The target is a bacterial 5-hydroxyisourate hydrolase, an enzyme of uric acid breakdown. Its site combines strand residues with neighbouring loops and offers exposed backbone, hydrophobic side chains and charged groups.

Target sequence: MSAVTTHVLDAAQGKPAADVAVRLETADGKPLPGGAPSATGRTDADGRCRDLGPDRLDAGDYRLTFDTGEYFDRRGTAAFYPEVSITFRITDPEQHHHVPLLLSPFAYSTYRGS

The starting design is a 72-residue minibinder: SNSEERYLVRTIRLDPKGTIKKTDDFIFDSRQEAREFAQAMGFKPSEKENEYTKRANGDTSILRITLIEEEQ

This is the structural model for those sequences.
Amino acid sequence: MSAVTTHVLDAAQGKPAADVAVRLETADGKPLPGGAPSATGRTDADGRCRDLGPDRLDAGDYRLTFDTGEYFDRRGTAAFYPEVSITFRITDPEQHHHVPLLLSPFAYSTYRGS
Amino acid sequence: SNSEERYLVRTIRLDPKGTIKKTDDFIFDSRQEAREFAQAMGFKPSEKENEYTKRANGDTSILRITLIEEEQ
């Protein structure tokens, strides 16, 4: 199981946000473990992305980027944010880090989940 | 979390007259995820188990968490 997972929910429509492109990278531009500059994935039919990079990350700062603009474009919905980026901190590499996104066309929120 | 258990979160938004404006359903893999979602959406626990409420802009919203049992 990847060290970082996410769950994107379309709060305006009341359903999961499927097929949203997601990218994980270190906040400082250094490579992820294994040498890749980023890890990428897309949310599934339930709005989840479970396979997003290595199973363990060192303590440090990381950034998730969601291509939410493309998601709303597919739906024909005007939206304010062309993408959403969330910078977060891993302090204990032994813990899993779940970072959900509650998404609307003109607002979003995030939190650390389980 | 136990990936075989699923939890239905149903929200109902009521206008000031008590008329249902919106019903939404979300599915989570654990009760803890459902609870975290409820809190992130601004709901607060009620006296009833597995029920949360929120008041905003004259509307009242009710959130209820129900275990979805897989048919065997």

Every structure and every effect on binding described here is a computed estimate, and none has been measured.

At the outset, the binder's second strand runs past target residues His7, Leu9, Ala12, Gly14 and Lys15. Its helix meets the target's Leu9, Leu102, Tyr111, Gly113 and Ser114, while acidic side chains pair with the target's Arg48 and Arg50. Each variant carries substitutions in the binder and is compared with the template, the best design up to that point.

The first variant is Phe28Leu + Phe37Tyr. Phe28, on the second strand, rests against the target's His7 and Leu9, and Phe37, in the helix, against its Leu9 and Leu102. The modelled interface deteriorates sharply, and no reliable binding arrangement emerges. Losing a flat ring at 28 or adding a hydroxyl near the target's leucines could each be responsible, but the pair does not separate them.

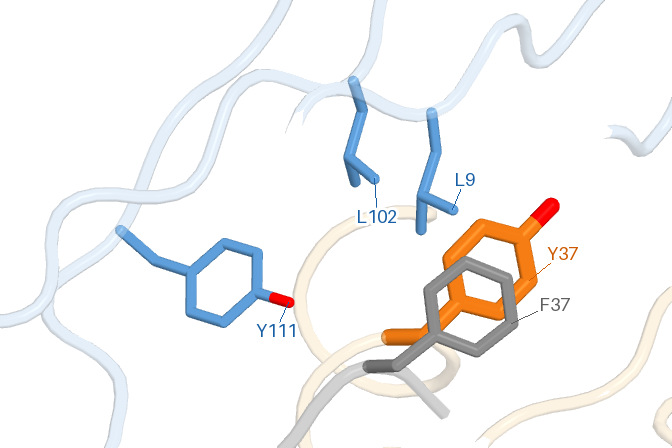
Phe37Tyr beside target residues Leu9, Leu102 and Tyr111, with the old side chain gray, the new one orange and the target's residues blue. The close-ups each come from a single predicted structure, whose polar contacts are dashed; the discussion ignores those that don't recur across predictions.

Asp24Ser + Asp25Glu alters neighbours on the second strand. Asp24 lies against the target's Gly14, which Asp25 only grazes. Predicted binding is stronger, and this variant becomes the template. Ser24 keeps the contact with Gly14, Glu25 forms a main-chain hydrogen bond with that glycine, and the binder's Lys22 gains a hydrogen bond to the backbone of target Ala11. Since the bond at 25 involves no side chain, the gain probably reflects a better-seated strand, to which either substitution may contribute.

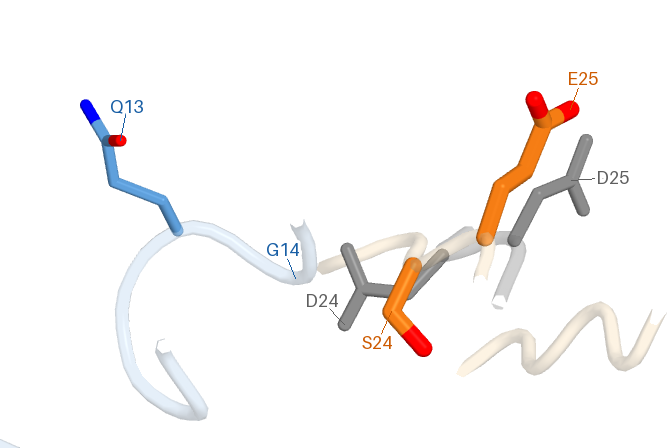
Asp24Ser + Asp25Glu with target residues Gln13 and Gly14.

Glu5Tyr + Phe37Ala replaces a first-strand glutamate that has no lasting target contact, together with the helix ring that touches the target's Leu9 and Leu102. The modelled interface improves, and both substitutions are carried forward. Tyr5 makes no persistent contact either, and Ala37 only brushes the target's Leu9 and Tyr111. The binder's Arg6 now lies near the target's Arg48 and Arg50, a seemingly unfavorable meeting of like charges. A smaller residue at 37 may let the binder settle differently, although an effect of Tyr5 cannot be excluded.

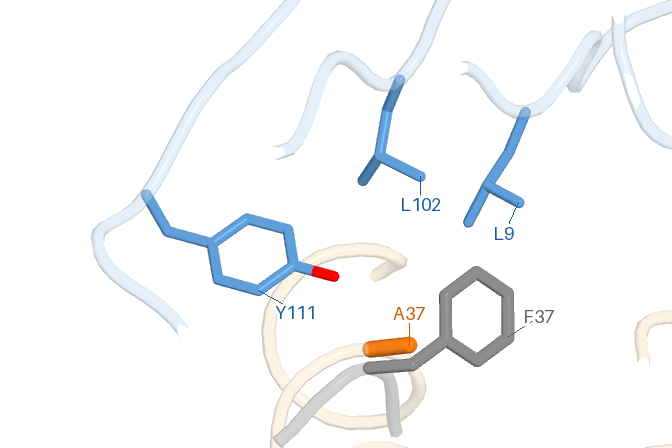
Phe37Ala with target residues Leu9, Leu102 and Tyr111.

Lys48Ile + Tyr52Phe changes a loop residue and a third-strand residue of the binder, neither in regular contact with the target. Predicted binding is essentially unchanged, so the template stays. The new side chains also remain clear of the target, and the binder's Glu36 loses its contact with target Tyr111 at no evident cost.

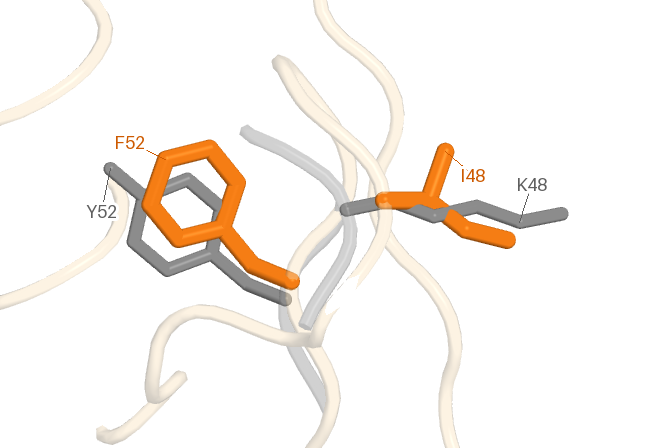
Lys48Ile + Tyr52Phe, with no target residue near enough to be drawn.

Glu33Thr acts on a helix residue that forms a salt bridge with the target's Arg48 and lies against its Ser114. The predicted effect is strongly negative, and the binder no longer has a dependable placement. Threonine is short and uncharged, so it presumably cannot replace a carboxylate that reaches the arginine.

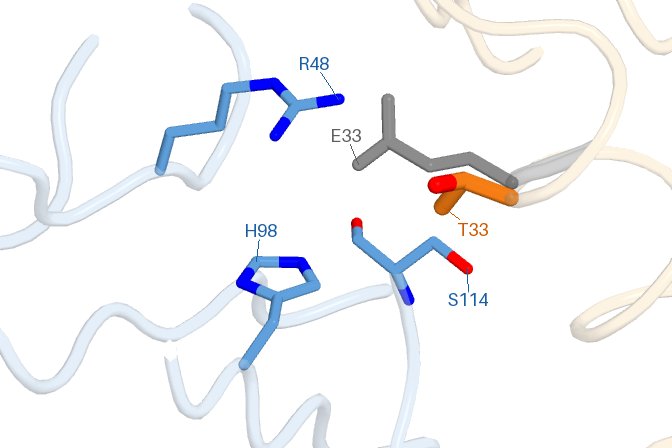
Glu33Thr, laid onto the template's pose, with target residues Arg48, His98 and Ser114.

Glu47Lys reverses a charge in a binder loop that does not engage the target. The predicted effect is neutral, and the substitution is not kept. Lys47 finds no partner, which probably explains the tolerance, while the binder's Lys22 picks up a contact with target Ala12.

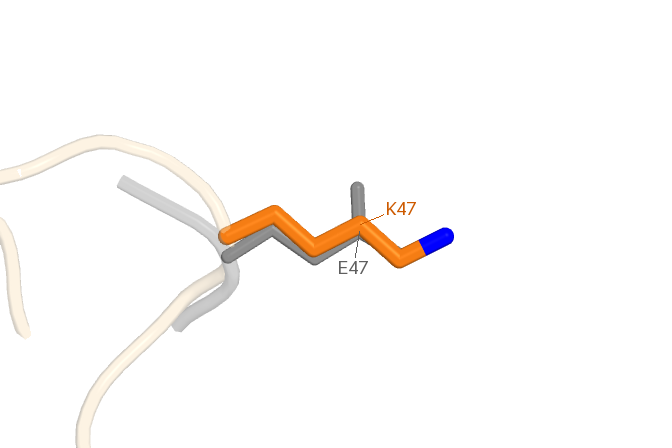
Glu47Lys, with no target residue within drawing range.

Ile27Lys concerns a second-strand residue in only marginal contact with the target's His7 and Arg48. This substitution is expected to enhance affinity, and it joins the template. Lys27 is just as peripheral as the isoleucine. Elsewhere, the binder's Arg6 is no longer close to target Arg50, and its Glu36 leaves target Tyr111. Relief of repulsion between the arginines may help, but the contacts offer no firm explanation.

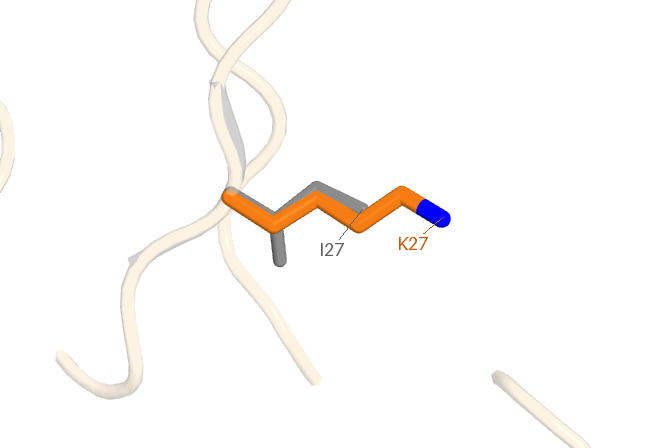
Ile27Lys, shown without target residues because none is close enough.

Gln32Glu places a negative charge on a helix position that skims the target's Ser114. The modelled interaction is about as strong as before, and the template is retained. Glu32 skims the same serine and forms no salt bridge, suggesting that an added acid achieves little without a positive partner in reach.

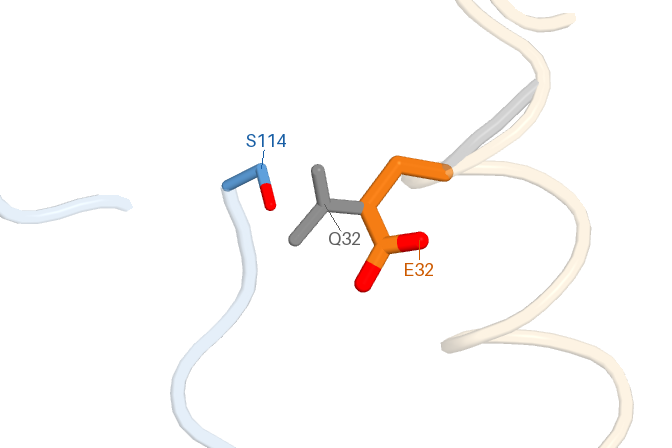
Gln32Glu next to target residue Ser114.

Arg6Gln + Asp29Gln neutralizes two binder charges. In the template, Arg6 on the first strand forms a salt bridge with the target's Asp46 while sitting near its Arg48, and Asp29, in a loop, pairs with its Arg50. Predicted binding is weaker, and the variant is set aside. Gln6 has no stable contact and Gln29 only grazes the target arginines, although the binder's Glu36 returns to target Tyr111. The lost ion pairs apparently outweigh any relief of repulsion, but their individual shares are unknown.

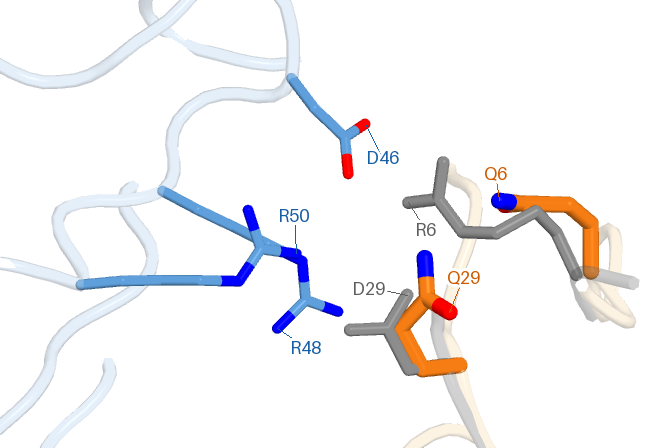
Arg6Gln + Asp29Gln with target residues Asp46, Arg48 and Arg50.

Phe26Asn + Glu36Tyr involves both strand and helix. Phe26 covers the target's Leu9, Gly14 and Lys15, while Glu36 lies against its Gly113 and Ser114 and hydrogen-bonds to the serine's side chain and backbone. The modelled interaction gets much weaker, and the binder shifts position. Asn26 hydrogen-bonds to the backbone of target Gly14 and Tyr36 leans on target Tyr111, but the binder's Arg6 loses its salt bridge, Lys22 its bond to target Ala11, and Ser24 its contact with target Gly14. The new contacts, which include some from the binder's Lys27 and Glu33, seem poor compensation for the lost ring and the bonds to the serine.

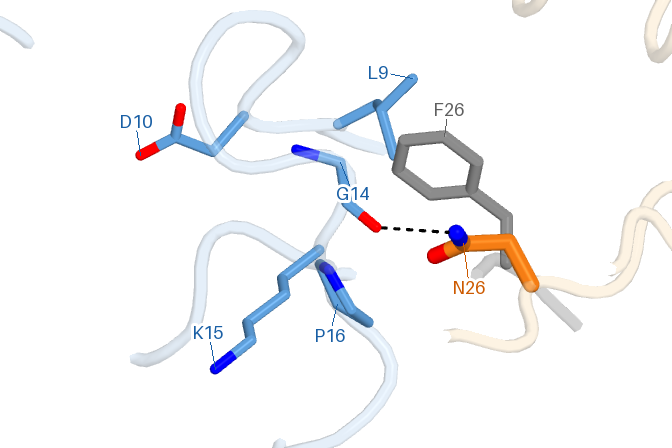
Phe26Asn with target residues Leu9, Asp10, Gly14, Lys15 and Pro16.

Ala37Leu enlarges the helix residue that now has only a slight contact with the target's Tyr111. The change is expected to reduce affinity, so alanine stays. Leu37 does reach the target's Leu9 and Leu102, and the binder's Tyr5 gains hydrogen bonds to target Asp46 and Arg48. However, the binder's Phe28 loses target Leu9, and its Arg6 loses the salt bridge to Asp46. Bulk at 37 may compete with Phe28 for the same leucine, a reading consistent with the earlier gain when alanine replaced phenylalanine alongside Glu5Tyr.

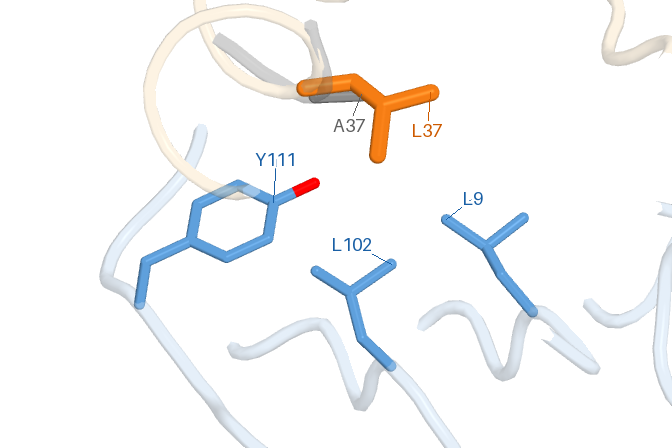
Ala37Leu with target residues Leu9, Leu102 and Tyr111.

Glu33Lys reverses the charge of the helix residue that pairs with the target's Arg48 and touches its Ser114. The modelled interface deteriorates severely. Lys33 makes only glancing contact with the target's His98 and Ser114. The binder's Tyr5 comes to rest on target Arg48, but the salt bridges from its Arg6 and Asp29 disappear. With both a short neutral residue and a long positive one faring badly, the negative charge at 33 is the likely requirement.

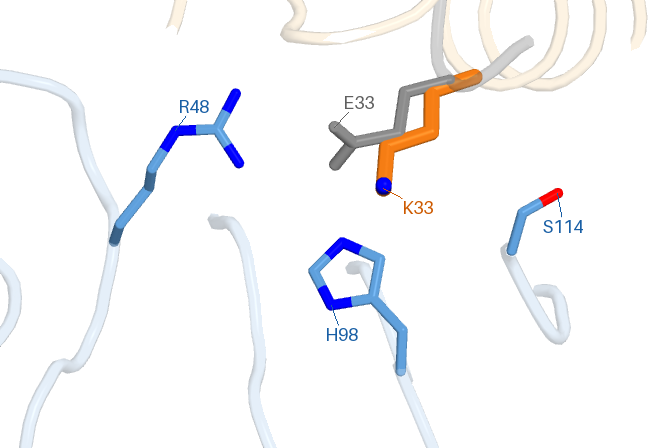
Glu33Lys with target residues Arg48, His98 and Ser114.

Phe28Ile exchanges the ring lying on the target's His7 and Leu9 for a branched aliphatic side chain. Predicted binding is far weaker, with no trustworthy pose. Here position 28 changes alone, and hydrophobicity by itself appears insufficient: the site probably needs the reach and flat face of the ring. Loss of that ring could also account for the result with Phe28Leu + Phe37Tyr.

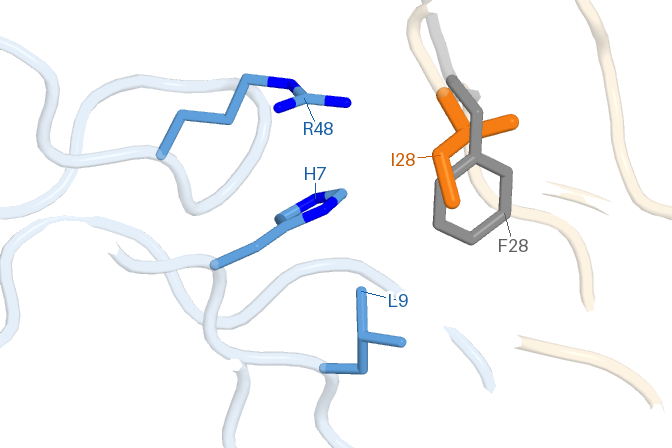
Phe28Ile, superposed on the template's pose, with target residues His7, Leu9 and Arg48.

Thr11Ile + Glu47Lys combines a first-strand substitution with the loop charge reversal seen earlier. Neither original residue has a sustained target contact. The modelled interface is neither better nor worse to any clear degree, and the template stands. Both new residues stay off the interface, and the binder's Arg6 approaches target Arg50 again without an evident penalty, which casts doubt on repulsion as the explanation for Ile27Lys.

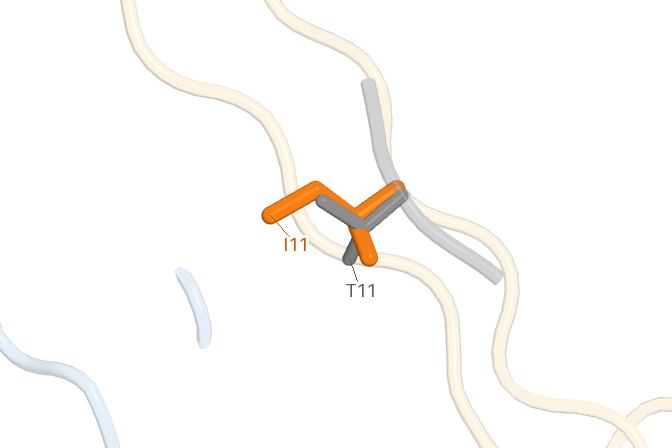
Thr11Ile, with no target residue near enough to appear.

Phe26Ile + Glu36Tyr again replaces the ring over the target's Leu9, Gly14 and Lys15 and the glutamate bonded to its Ser114. The predicted effect is heavily negative, and the pose is displaced. Ile26 retains only target Lys15, and Tyr36 rests on target Tyr111. The binder's Lys22 trades the backbone of target Ala11 for that of Gln13, while its Arg6 and Ser24 lose their partners. Because both variants at 26 share Glu36Tyr, the damage could stem from that substitution, from the missing ring, or from both.

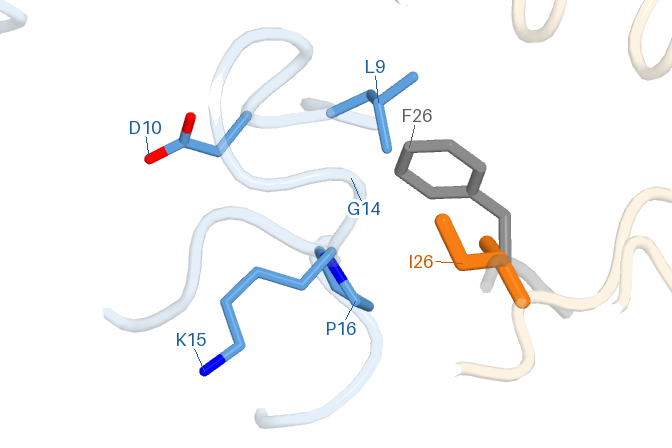
Phe26Ile with target residues Leu9, Asp10, Gly14, Lys15 and Pro16.

Lys22Leu + Glu25Ala revisits the second strand. Lys22 hydrogen-bonds to the backbone of target Ala11 and touches Ala12, and Glu25 makes the main-chain bond with target Gly14. Predicted binding holds roughly level, and the pair is not adopted. Leu22 sits loosely along that target loop, Ala25 preserves the main-chain bond, and the binder's Phe26 adds a contact with target Pro16. The lysine's hydrogen bond thus seems dispensable, and the bond at 25 does not require glutamate.

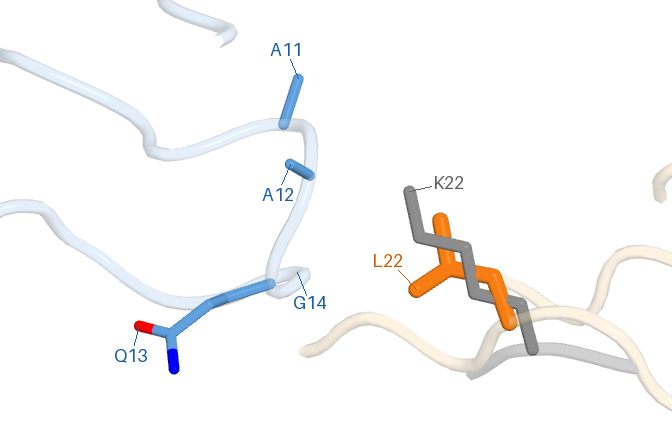
Lys22Leu with target residues Ala11, Ala12, Gln13 and Gly14.

Thr23Val swaps a hydroxyl for a methyl group at a second-strand position that lightly touches the target's Gln13 and Gly14. No appreciable change in affinity is predicted, and threonine stays. Val23 has only a faint contact with Gln13, so the hydroxyl probably contributes little.

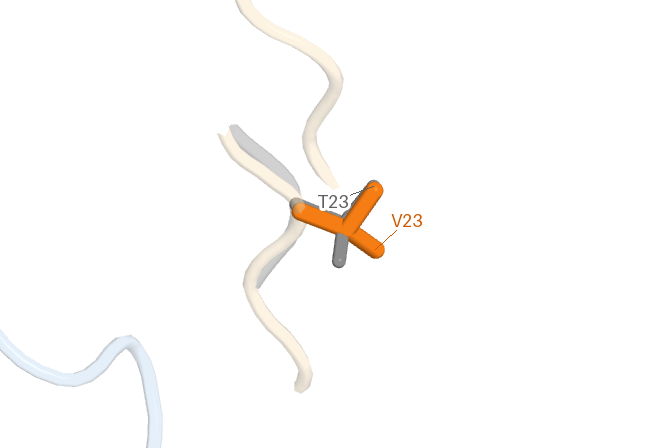
Thr23Val, with no target residue close enough to be shown.

The best design overall is the template established by Ile27Lys, which carries Glu5Tyr + Asp24Ser + Asp25Glu + Ile27Lys + Phe37Ala. Its predicted binding is much stronger than that of the starting design, and its interface is modelled with confidence.

Its sequence is: SNSEYRYLVRTIRLDPKGTIKKTSEFKFDSRQEAREAAQAMGFKPSEKENEYTKRANGDTSILRITLIEEEQ

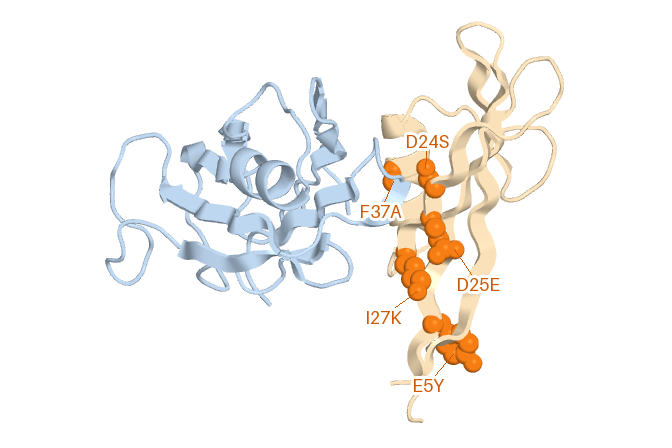
The whole final complex, with the target pale blue, the binder pale orange and the side chains that differ from the start as orange spheres.

For this target, the predictions most clearly favor a binder with an aromatic ring at 28, against the target's His7 and Leu9, and a glutamate at 33, paired with its Arg48. They also favor keeping the binder's Phe26 over target Leu9, Gly14 and Lys15, its Glu36 bonded to target Ser114, and its Arg6 and Asp29 opposite target Asp46 and Arg50, although these residues are only changed in pairs. The preferred second strand has serine at 24, a main-chain bond from 25 to target Gly14, and lysine at 27, whose role is unexplained. In the helix, a small residue suits 37, while Ala40 and Met41, never varied, cover the target's Tyr111 and Leu102.

The predictions argue against aliphatic replacements for the ring at 28, loss or reversal of the charge at 33, added bulk at 37, joint removal of the charges at 6 and 29, and tyrosine at 36 combined with loss of the ring at 26. Binder positions 11, 22, 23, 32, 47, 48 and 52 tolerate the substitutions tried, with little predicted gain or loss.